What the Elusimicrobiota protein A2X36_14410 asks of a nanobody, worked through change by change

The nanobody here covers a patch of its target that is greasy in the middle and charged or polar around the rim. The target is UPF0235 protein A2X36_14410, from an unclassified Elusimicrobiota bacterium, and the sequence shown may be just one domain of it. Nothing below was measured at the bench: the structures, the contacts and the better-or-worse outcomes are all computed, so whether any of these designs really binds is unknown.

Target sequence: MTGVPPRIEAAVFLKLRVHPGSKKDSIAKTGPDRYEISVRAPAENGRANAACLDLLGRELGVPPRSIRLIKGGKSPSKIVEVLQR

Starting nanobody: QVQLVETGGGLVQAGGSLRLSCAASGRTSSINGMAWFRQAPGTEREFVALILSIGLIRYADSVKGRFVISRDNDKNMAYLQMNSLKSEDTAIYYCGASHGSNIRRLRPSDQYNYWGQGTQVTVSS

Folding the sequences together gives this model.
């Protein structure tokens, strides 16, 4: 009998369009791997990025620490990775 | 309306493997969560595995390391590869689908509005 090695789950990459300084926090899925996100937090000092990851984490049911910003730290168009352990 | 059809059930010896398939048809673009549940006589439907369209996955503790869920979004298929089967795995296996996207909130069966007819899996010694 050969053991099947444990499978490392594939990384999940999502494309985000983020609107900082909005009146309300909101999130909507706009495509198979796309979300549109509005956050009250301002863009400066990474606050909008942190709020965005928190809102996305609540939407998906994963901790924000499992979501890493890969691209677009200073851009409204972002790519994130959702890690699975 | 979404229809789900399970295939691949059958009789298998303990320690064996089986692969279940679930084909979704109809208005499938709004489906986010697809899951496998199972039910043995006299019990409630038990969560087995869940996969979101984006690829996030959750397993019941009782099947971790033995079962592998996967999904083909283009074909609207979900699969359950069941390895190292035990007699305790004997049940009717149901495919369920949900519009929800929260992987923690999709463990209870009442979060699923669409179900297949089920496919029997029987594990003999």
């Amino acid at each position: 009998m050969t053991g099947v090695p444990p499978r490392i789950e594939a990384a999940v990459f999502l494309k985000l369009r983020v609107h900082p300084g909005s009146k309300k926090d909101s999130i909507a899925k706009t495509g198979p791997d796309r979300y549109e996100i509005s956050v009250r937090a301002p863009a400066e000092n990474g606050r909008a990025n942190a709020a965005c990851l928190d809102l996305l984490g609540r939407e998906l049911g994963v901790p924000p620490r499992s979501i890493r910003l890969i691209k677009g730290g200073k851009s409204p168009s972002k790519i994130v990775e959702v890690l699975q352990r | 309306q979404v229809q789900l059809v399970e295939t691949g059930g059958g009789l298998v010896q303990a320690g064996g493997s089986l692969r279940l398939s679930c084909a979704a048809s109809g208005r499938t673009s709004s489906i986010n969560g697809m899951a496998w549940f199972r039910q043995a006589p006299g019990t409630e439907r038990e969560f087995v595995a869940l996969i979101l369209s984006i690829g996030l996955i959750r397993y019941a503790d009782s099947v971790k390391g033995r079962f592998v869920i996967s999904r083909d979004n283009d074909k609207n298929m979900a699969y359950l590869q069941m390895n190292s089967l035990k007699s305790e795995d004997t049940a009717i296996y149901y495919c369920g689908a949900s519009h929800g996207s929260n992987i923690r909130r999709l463990r209870p069966s009442d979060q699923y509005n669409y179900w297949g007819q089920g496919t029997q899996v029987t594990v003999s010694s």

Residues are numbered straight along each chain as shown, not by an antibody numbering scheme. The greasy middle of the patch is V12, L14 and V82 on target strands, plus L60 at the end of a helix. Around it lie target K29, the helix residues R58 and E59, the loop residue G61, and Q84 near the end of the chain.

The starting binder reaches this patch with three loops. In CDR1, N32 hydrogen-bonds to target K29. In CDR2, S53 also bonds to K29, I54 and L56 sit in the greasy middle, and G55 and I57 each make a backbone hydrogen bond to target Q84. In CDR3, S101 bonds to target E59, the side chain of N102 bonds to the backbone of target R58 and rests against L60, I103 pairs backbone to backbone with L60, and R104 lies over G61 and bonds to its backbone. Each trial changes the reference, meaning the best design so far, and a variant replaces it only if it is predicted to be better.

Trial 1 is I57Q, in CDR2. The predicted verdict on I57Q is unchanged binding, so the reference stays as it is. I57 bonds to target Q84 through its backbone, and Q57 does the same. The hydrogen bond from binder N32 to target K29 drops out of the model, with no visible cost in the ranking. A likely reading is that position 57 tolerates a polar side chain because its main contact doesn't depend on the side chain.

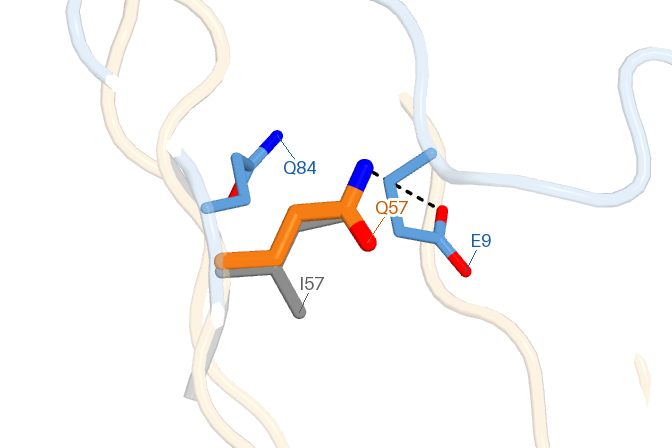
Close-up of I57Q, with the old side chain in gray, the new one in orange and target residues E9 and Q84 in blue. Dashes in these pictures mark polar contacts in a single prediction; the discussion ignores those that don't recur across predictions.

Trial 2 combines S53D in CDR2 with I103V and R105L in CDR3. Now, when it comes to this trio, predicted binding to the target gets much worse, and the reference is kept. In the reference, S53 bonds to target K29, I103 pairs with the backbone of L60, and R105 has no lasting contact with the target. The variant doesn't settle into a dependable modelled pose, so there are no new contacts to read, and nothing here says which of the three changes is responsible.

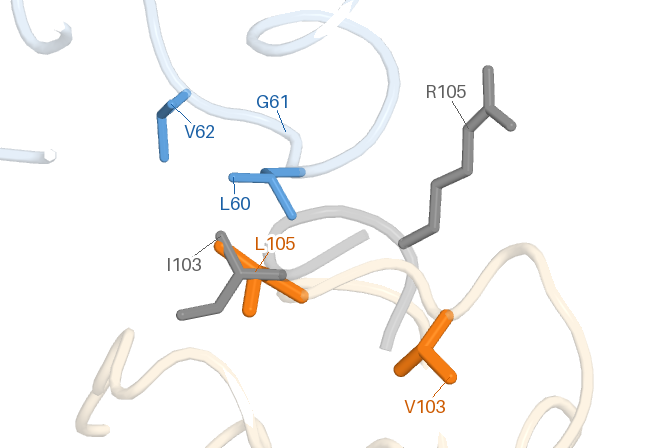
Close-up of I103V and R105L, laid onto the earlier design's pose, with target residues L60, G61 and V62.

Trial 3 pairs G55P with Y59F, both in CDR2. With G55P and Y59F, the binder likely ranks far below the reference, which stays. G55 makes a backbone hydrogen bond to target Q84, while Y59 only grazes target E9. No reliable pose comes out for the pair. Proline is rigid, so it may be a poor fit where the backbone itself does the bonding, but Y59F came along too and the blame can't be divided.

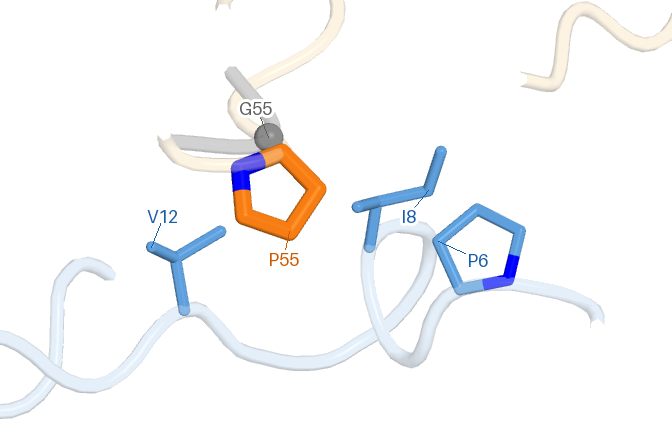
Close-up of G55P, with target residues P6, I8 and V12.

Trial 4 pairs G55S in CDR2 with S101L in CDR3. G55S with S101L — predicted call: much worse. The reference is unchanged. Before the change, G55 holds target Q84 through its backbone and S101 hydrogen-bonds to target E59. Afterwards the model can't place the binder with any certainty. Leucine can't hydrogen-bond through its side chain, so it probably suits the spot beside an acidic residue less well than serine, though G55S may matter as much.

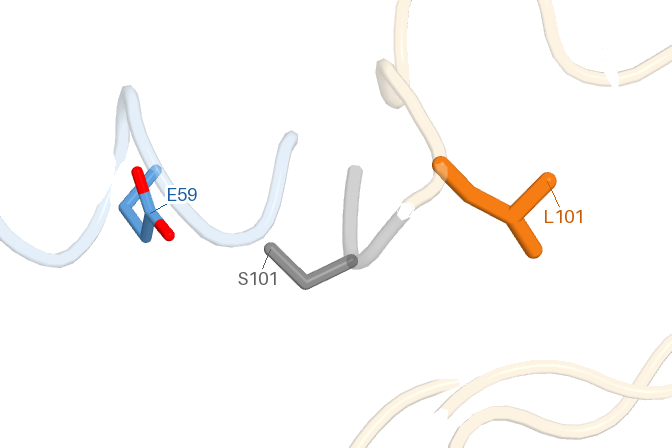
Close-up of S101L, laid onto the earlier design's pose, with target residue E59.

Trial 5 makes three CDR3 changes, S101A, I103V and R105L. The predicted verdict on S101A, I103V and R105L is improved binding, and this variant becomes the reference. S101 gives up its hydrogen bond to target E59, and A101 just brushes E59 and L60. V103 keeps the backbone pairing with L60 and now also rests against G61. L105, like R105 before it, has no lasting target contact. The bond from binder N32 to target K29 is lost as well. The extra contact at V103 may help, but the trio was only tested together here. I103V and R105L also appeared in trial 2, in different company and with the opposite result.

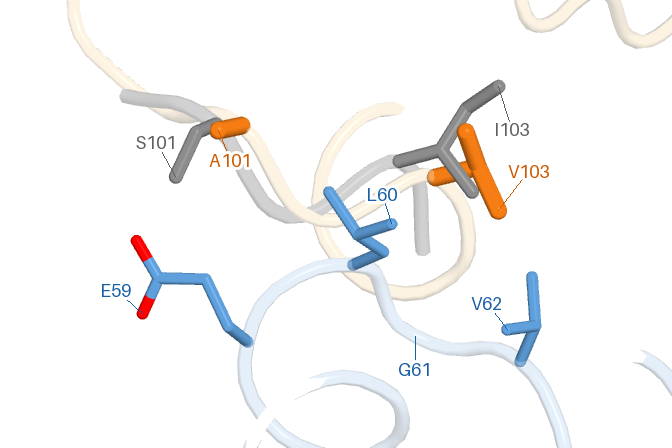
Close-up of I103V and S101A, with target residues E59, L60, G61 and V62.

Trial 6 combines I54G and Y59K in CDR2 with N102S in CDR3. Now, when it comes to these three together, predicted binding gets much worse, so the trial 5 design remains the reference. I54 fills the greasy middle, touching target V12, L14 and L60. N102 bonds to the backbone of target R58 and leans on L60, and Y59 has only a glancing contact with E9. The variant gives no trustworthy pose. Glycine has no side chain to fill a greasy pocket, which probably hurts, but the other two changes can't be cleared.

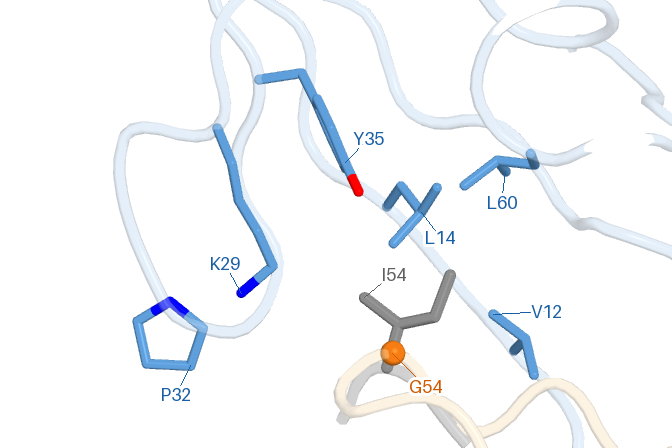
Close-up of I54G, laid onto the earlier design's pose, with target residues V12, L14, K29, P32, Y35 and L60.

Trial 7 pairs N32Q in CDR1 with S53D in CDR2, both facing target K29. With N32Q and S53D, the binder likely ranks far below the reference, which doesn't move. Locally the modelled contacts look richer: Q32 hydrogen-bonds to K29 and lies against it, and D53 forms a salt bridge with it, where N32 and S53 had only light contact. But binder N102 loses its bond to the backbone of target R58. One reading is that the gain at the lysine is paid for in CDR3.

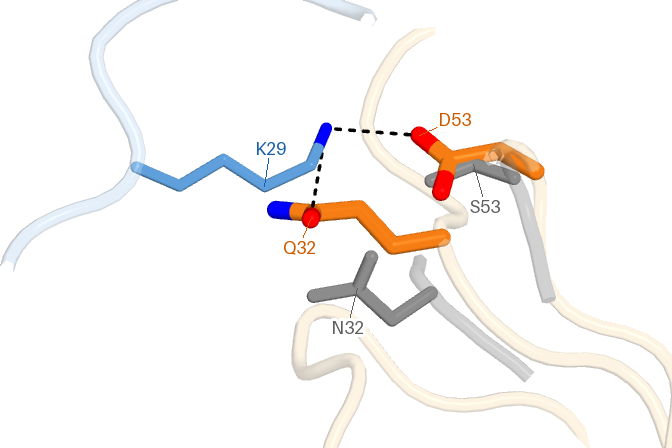
Close-up of S53D and N32Q, with target residue K29.

Trial 8 tests S53D alone. S53D — predicted call: much worse. The reference stays. D53 again makes a salt bridge with target K29, and binder N32 now rests against that lysine too. In exchange, L56 loses its contact with target V82, and N102 loses both its bond to the backbone of R58 and its contact with L60. Opposite charges attract, so the salt bridge makes sense in itself, but it seems not to make up for what slips elsewhere.

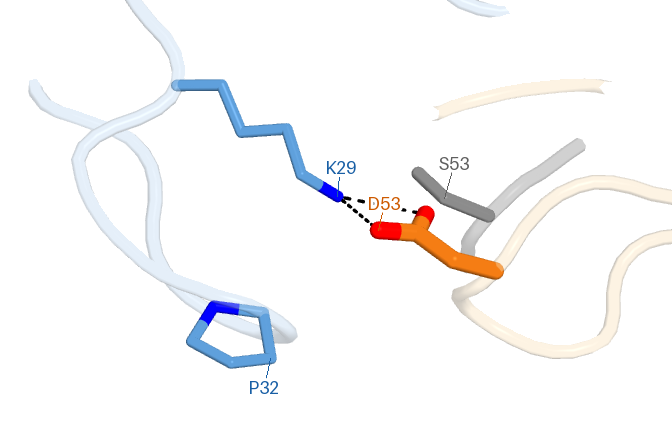
Close-up of S53D, with target residues K29 and P32.

Trial 9 pairs S53D with H99Y, which is in CDR3. The predicted verdict on S53D with H99Y is strongly reduced binding, and the reference is kept. S53 touches target K29 lightly, and H99 has no lasting contact with the target at all. The model finds no pose it can stand behind, so whether D53 still reaches the lysine is unknown. S53D already did badly alone on this same reference, which leaves the part played by H99Y open in this trial.

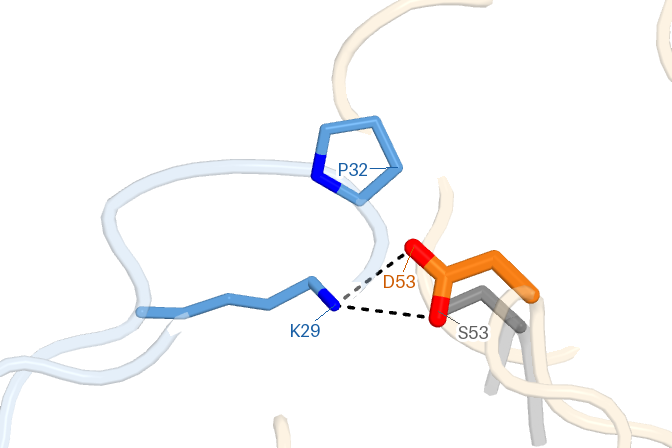
Close-up of S53D, with target residues K29 and P32.

Trial 10 pairs R58P in CDR2 with A101D in CDR3. Now, when it comes to R58P and A101D, predicted binding gets much worse, and the reference holds. Binder R58 makes slight contact with target V62 and Q84, and A101 sits lightly by target E59 and L60. The pair leaves no dependable pose. Aspartate beside the target's glutamate puts two negative charges close together, a plausible source of trouble, but R58P was never separated from it.

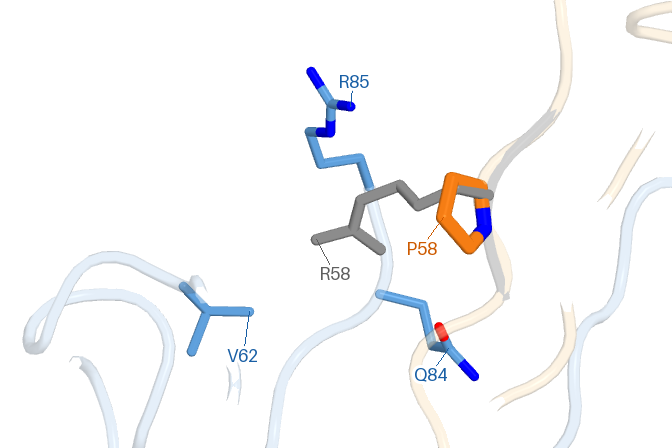
Close-up of R58P, laid onto the earlier design's pose, with target residues V62, Q84 and R85.

Trial 11 is H99Y by itself. With H99Y, the binder likely ranks far below the reference, so the reference stays. H99 makes no steady contact with the target, and the variant has no settled pose to compare it with. The contacts therefore don't explain the drop. A larger aromatic side chain might disturb the CDR3 loop from within, but that is a guess.

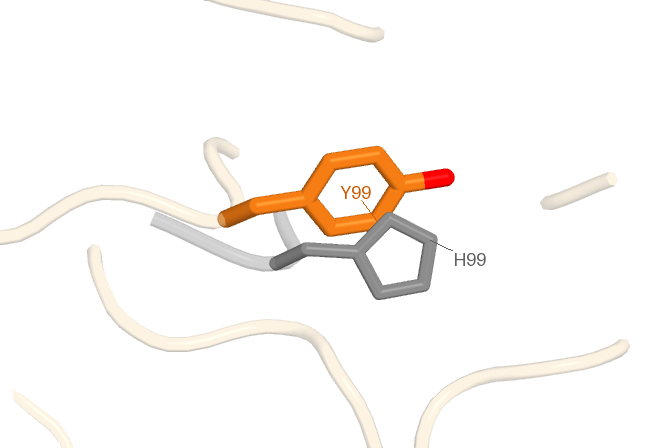
Close-up of H99Y, where no target residue is close enough to be drawn.

Trial 12 pairs S53D with S109P, which is late in CDR3. S53D with S109P — predicted call: better. This variant becomes the reference. D53 forms its salt bridge with target K29, and binder L56 picks up contact with target V12. Neither S109 nor P109 touches the target steadily. Unlike in trial 8, N102 keeps its contacts here. Proline's rigidity may help CDR3 hold its place while D53 takes the lysine, but S109P was not tried alone, so only the pair can be credited.

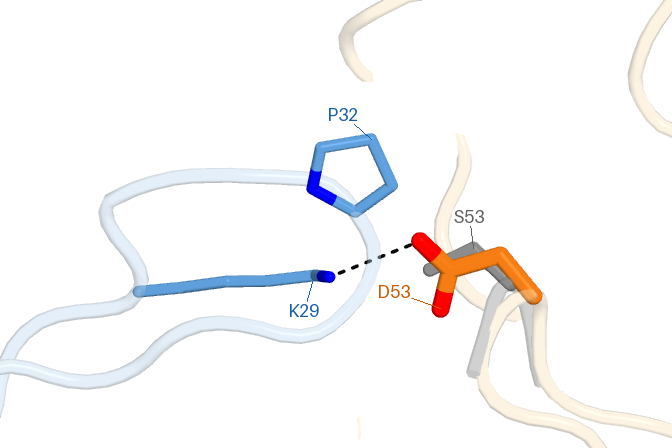
Close-up of S53D, with target residues K29 and P32.

Trial 13 pairs I54N in CDR2 with R104Y in CDR3. The predicted verdict on I54N with R104Y is strongly reduced binding, and the trial 12 design stays the reference. I54 sits among target V12, L14 and L60, and R104 lies over target G61. No reliable pose survives the two changes. Asparagine is polar and poorly matched to greasy surroundings, which likely counts against it, although R104Y could contribute.

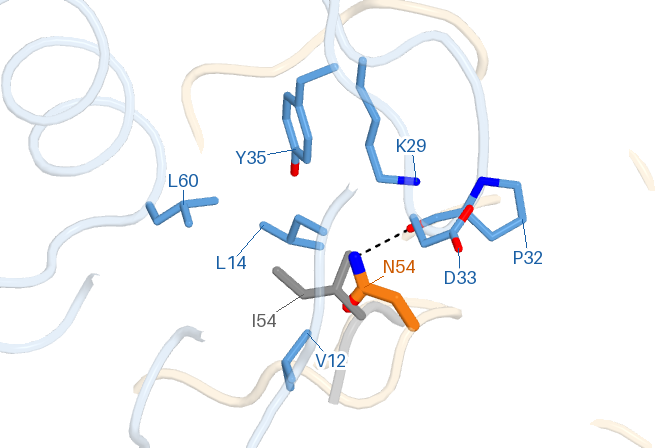
Close-up of I54N, with target residues V12, L14, K29, P32, D33, Y35 and L60.

Trial 14 pairs I57T in CDR2 with Q111G in CDR3. Now, when it comes to I57T and Q111G, predicted binding gets much worse, and the reference stays put. I57 bonds to target Q84 through its backbone, while Q111 has no lasting target contact. The modelled pose is too uncertain to show what becomes of either. The contacts give no clear reason, and the two changes were not separated.

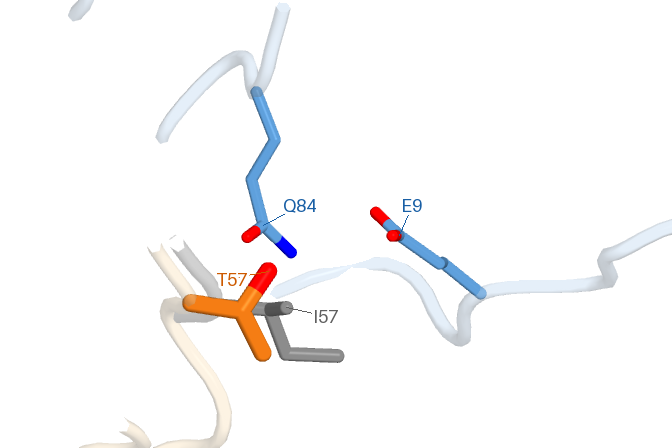
Close-up of I57T, with target residues E9 and Q84.

Trial 15 returns to CDR1 with N32Q alone. With N32Q, the binder likely ranks above the reference, and it becomes the new one. N32 makes only slight contact with target K29, whereas Q32 lies firmly against it. Glutamine is one carbon longer than asparagine, which probably lets it cover more of the lysine. The same change sat in the poorly ranked pair of trial 7, but there S53D came without S109P.

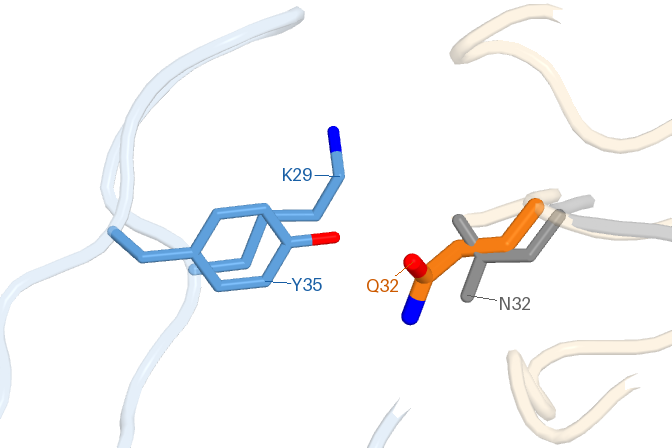
Close-up of N32Q, with target residues K29 and Y35.

Trial 16 makes three CDR2 changes, L52S, I57V and R58N. L52S, I57V and R58N — predicted call: much worse. The reference is kept. V57 still bonds to target Q84 through its backbone, but neighbouring G55 loses its own backbone bond to Q84. The light touches of L52 on target L60, and of binder R58 on target V62 and Q84, also vanish. Shorter side chains at 52 and 58 probably give up useful reach, though the trio can't be untangled.

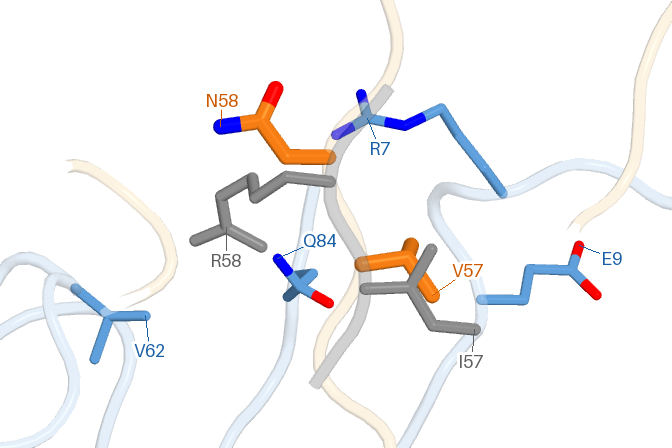
Close-up of I57V and R58N, with target residues R7, E9, V62 and Q84.

Trial 17 is A101T, in CDR3. The predicted verdict on A101T is reduced binding, a plain drop rather than a collapse, and the reference stays. A101 only grazes target E59 and L60, while T101 hydrogen-bonds to both the backbone and the side chain of E59. On contacts alone this looks like a gain, so the contacts don't account for the result.

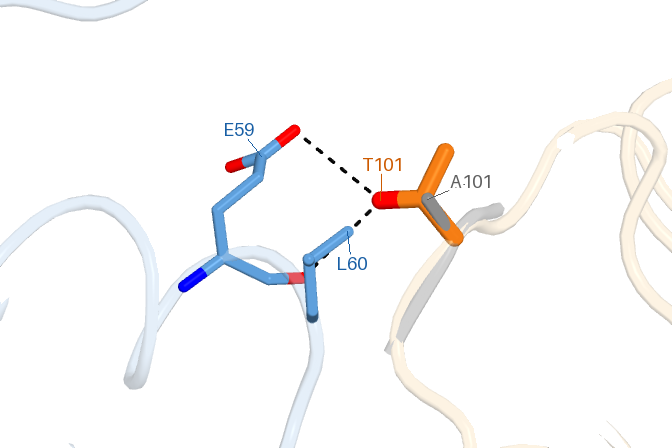
Close-up of A101T, with target residues E59 and L60.

Trial 18 is G55E, in CDR2. Now, when it comes to G55E, predicted binding gets much worse, and the reference is unchanged. E55 keeps the backbone bond to target Q84 and adds a salt bridge with target R7, but the whole binder shifts on the surface. A large, charged side chain in place of glycine probably forces that move, and the new salt bridge doesn't seem to repay it.

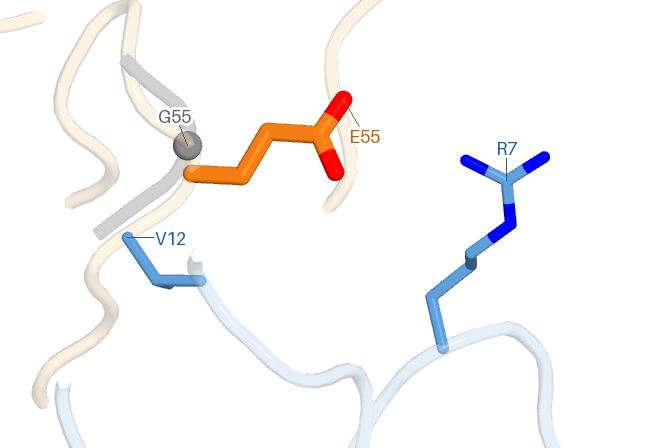
Close-up of G55E, with target residues R7 and V12.

That leaves the trial 15 design as the best of the run, predicted to rank far above the starting nanobody. It carries N32Q, S53D, S101A, I103V, R105L and S109P, and its modelled interface is a confident one.

Best design: QVQLVETGGGLVQAGGSLRLSCAASGRTSSIQGMAWFRQAPGTEREFVALILDIGLIRYADSVKGRFVISRDNDKNMAYLQMNSLKSEDTAIYYCGASHGANVRLLRPPDQYNYWGQGTQVTVSS

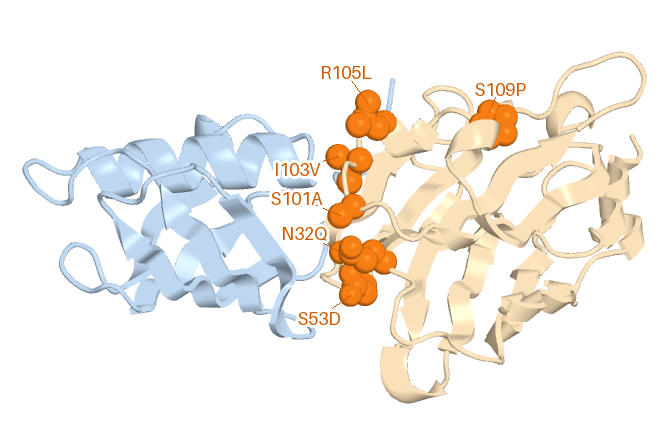
The whole final complex, with the target in pale blue, the binder in pale orange and the side chains that differ from the start as orange spheres.

So what does this target want from a binder? At the greasy middle, the predictions favor large hydrophobic side chains. I54 meets target V12, L14 and L60, and both replacements tried there, glycine and asparagine, came in poorly ranked combinations. L56 covers L60, V82 and Q84 and was never changed. Between them, position 55 is best left as glycine: glutamate fails alone, and proline and serine fail in company. At 57 the backbone bond to Q84 is what shows in the model. Glutamine is tolerated there, while valine and threonine were only seen in failing groups.

At target K29, the predictions favor a negative charge at 53 and a longer polar side chain at 32, but with a condition. S53D is predicted to help only alongside S109P, and to hurt without it. A salt bridge is worth having when the rest of the interface stays in place.

Along CDR3, keep N102, which holds the backbone of target R58 and touches L60, and R104, which lies over G61; their replacements failed only in combinations, so the case is suggestive. V103 pairs with L60 and touches G61, and it is part of the best design. At 101, beside target E59, small alanine is favored over threonine, and leucine and aspartate did no better in their pairs. H99 is best left alone even though it doesn't touch the target. The broader caution is that an added hydrogen bond or salt bridge doesn't guarantee a better prediction: A101T and G55E each gain one and still rank lower.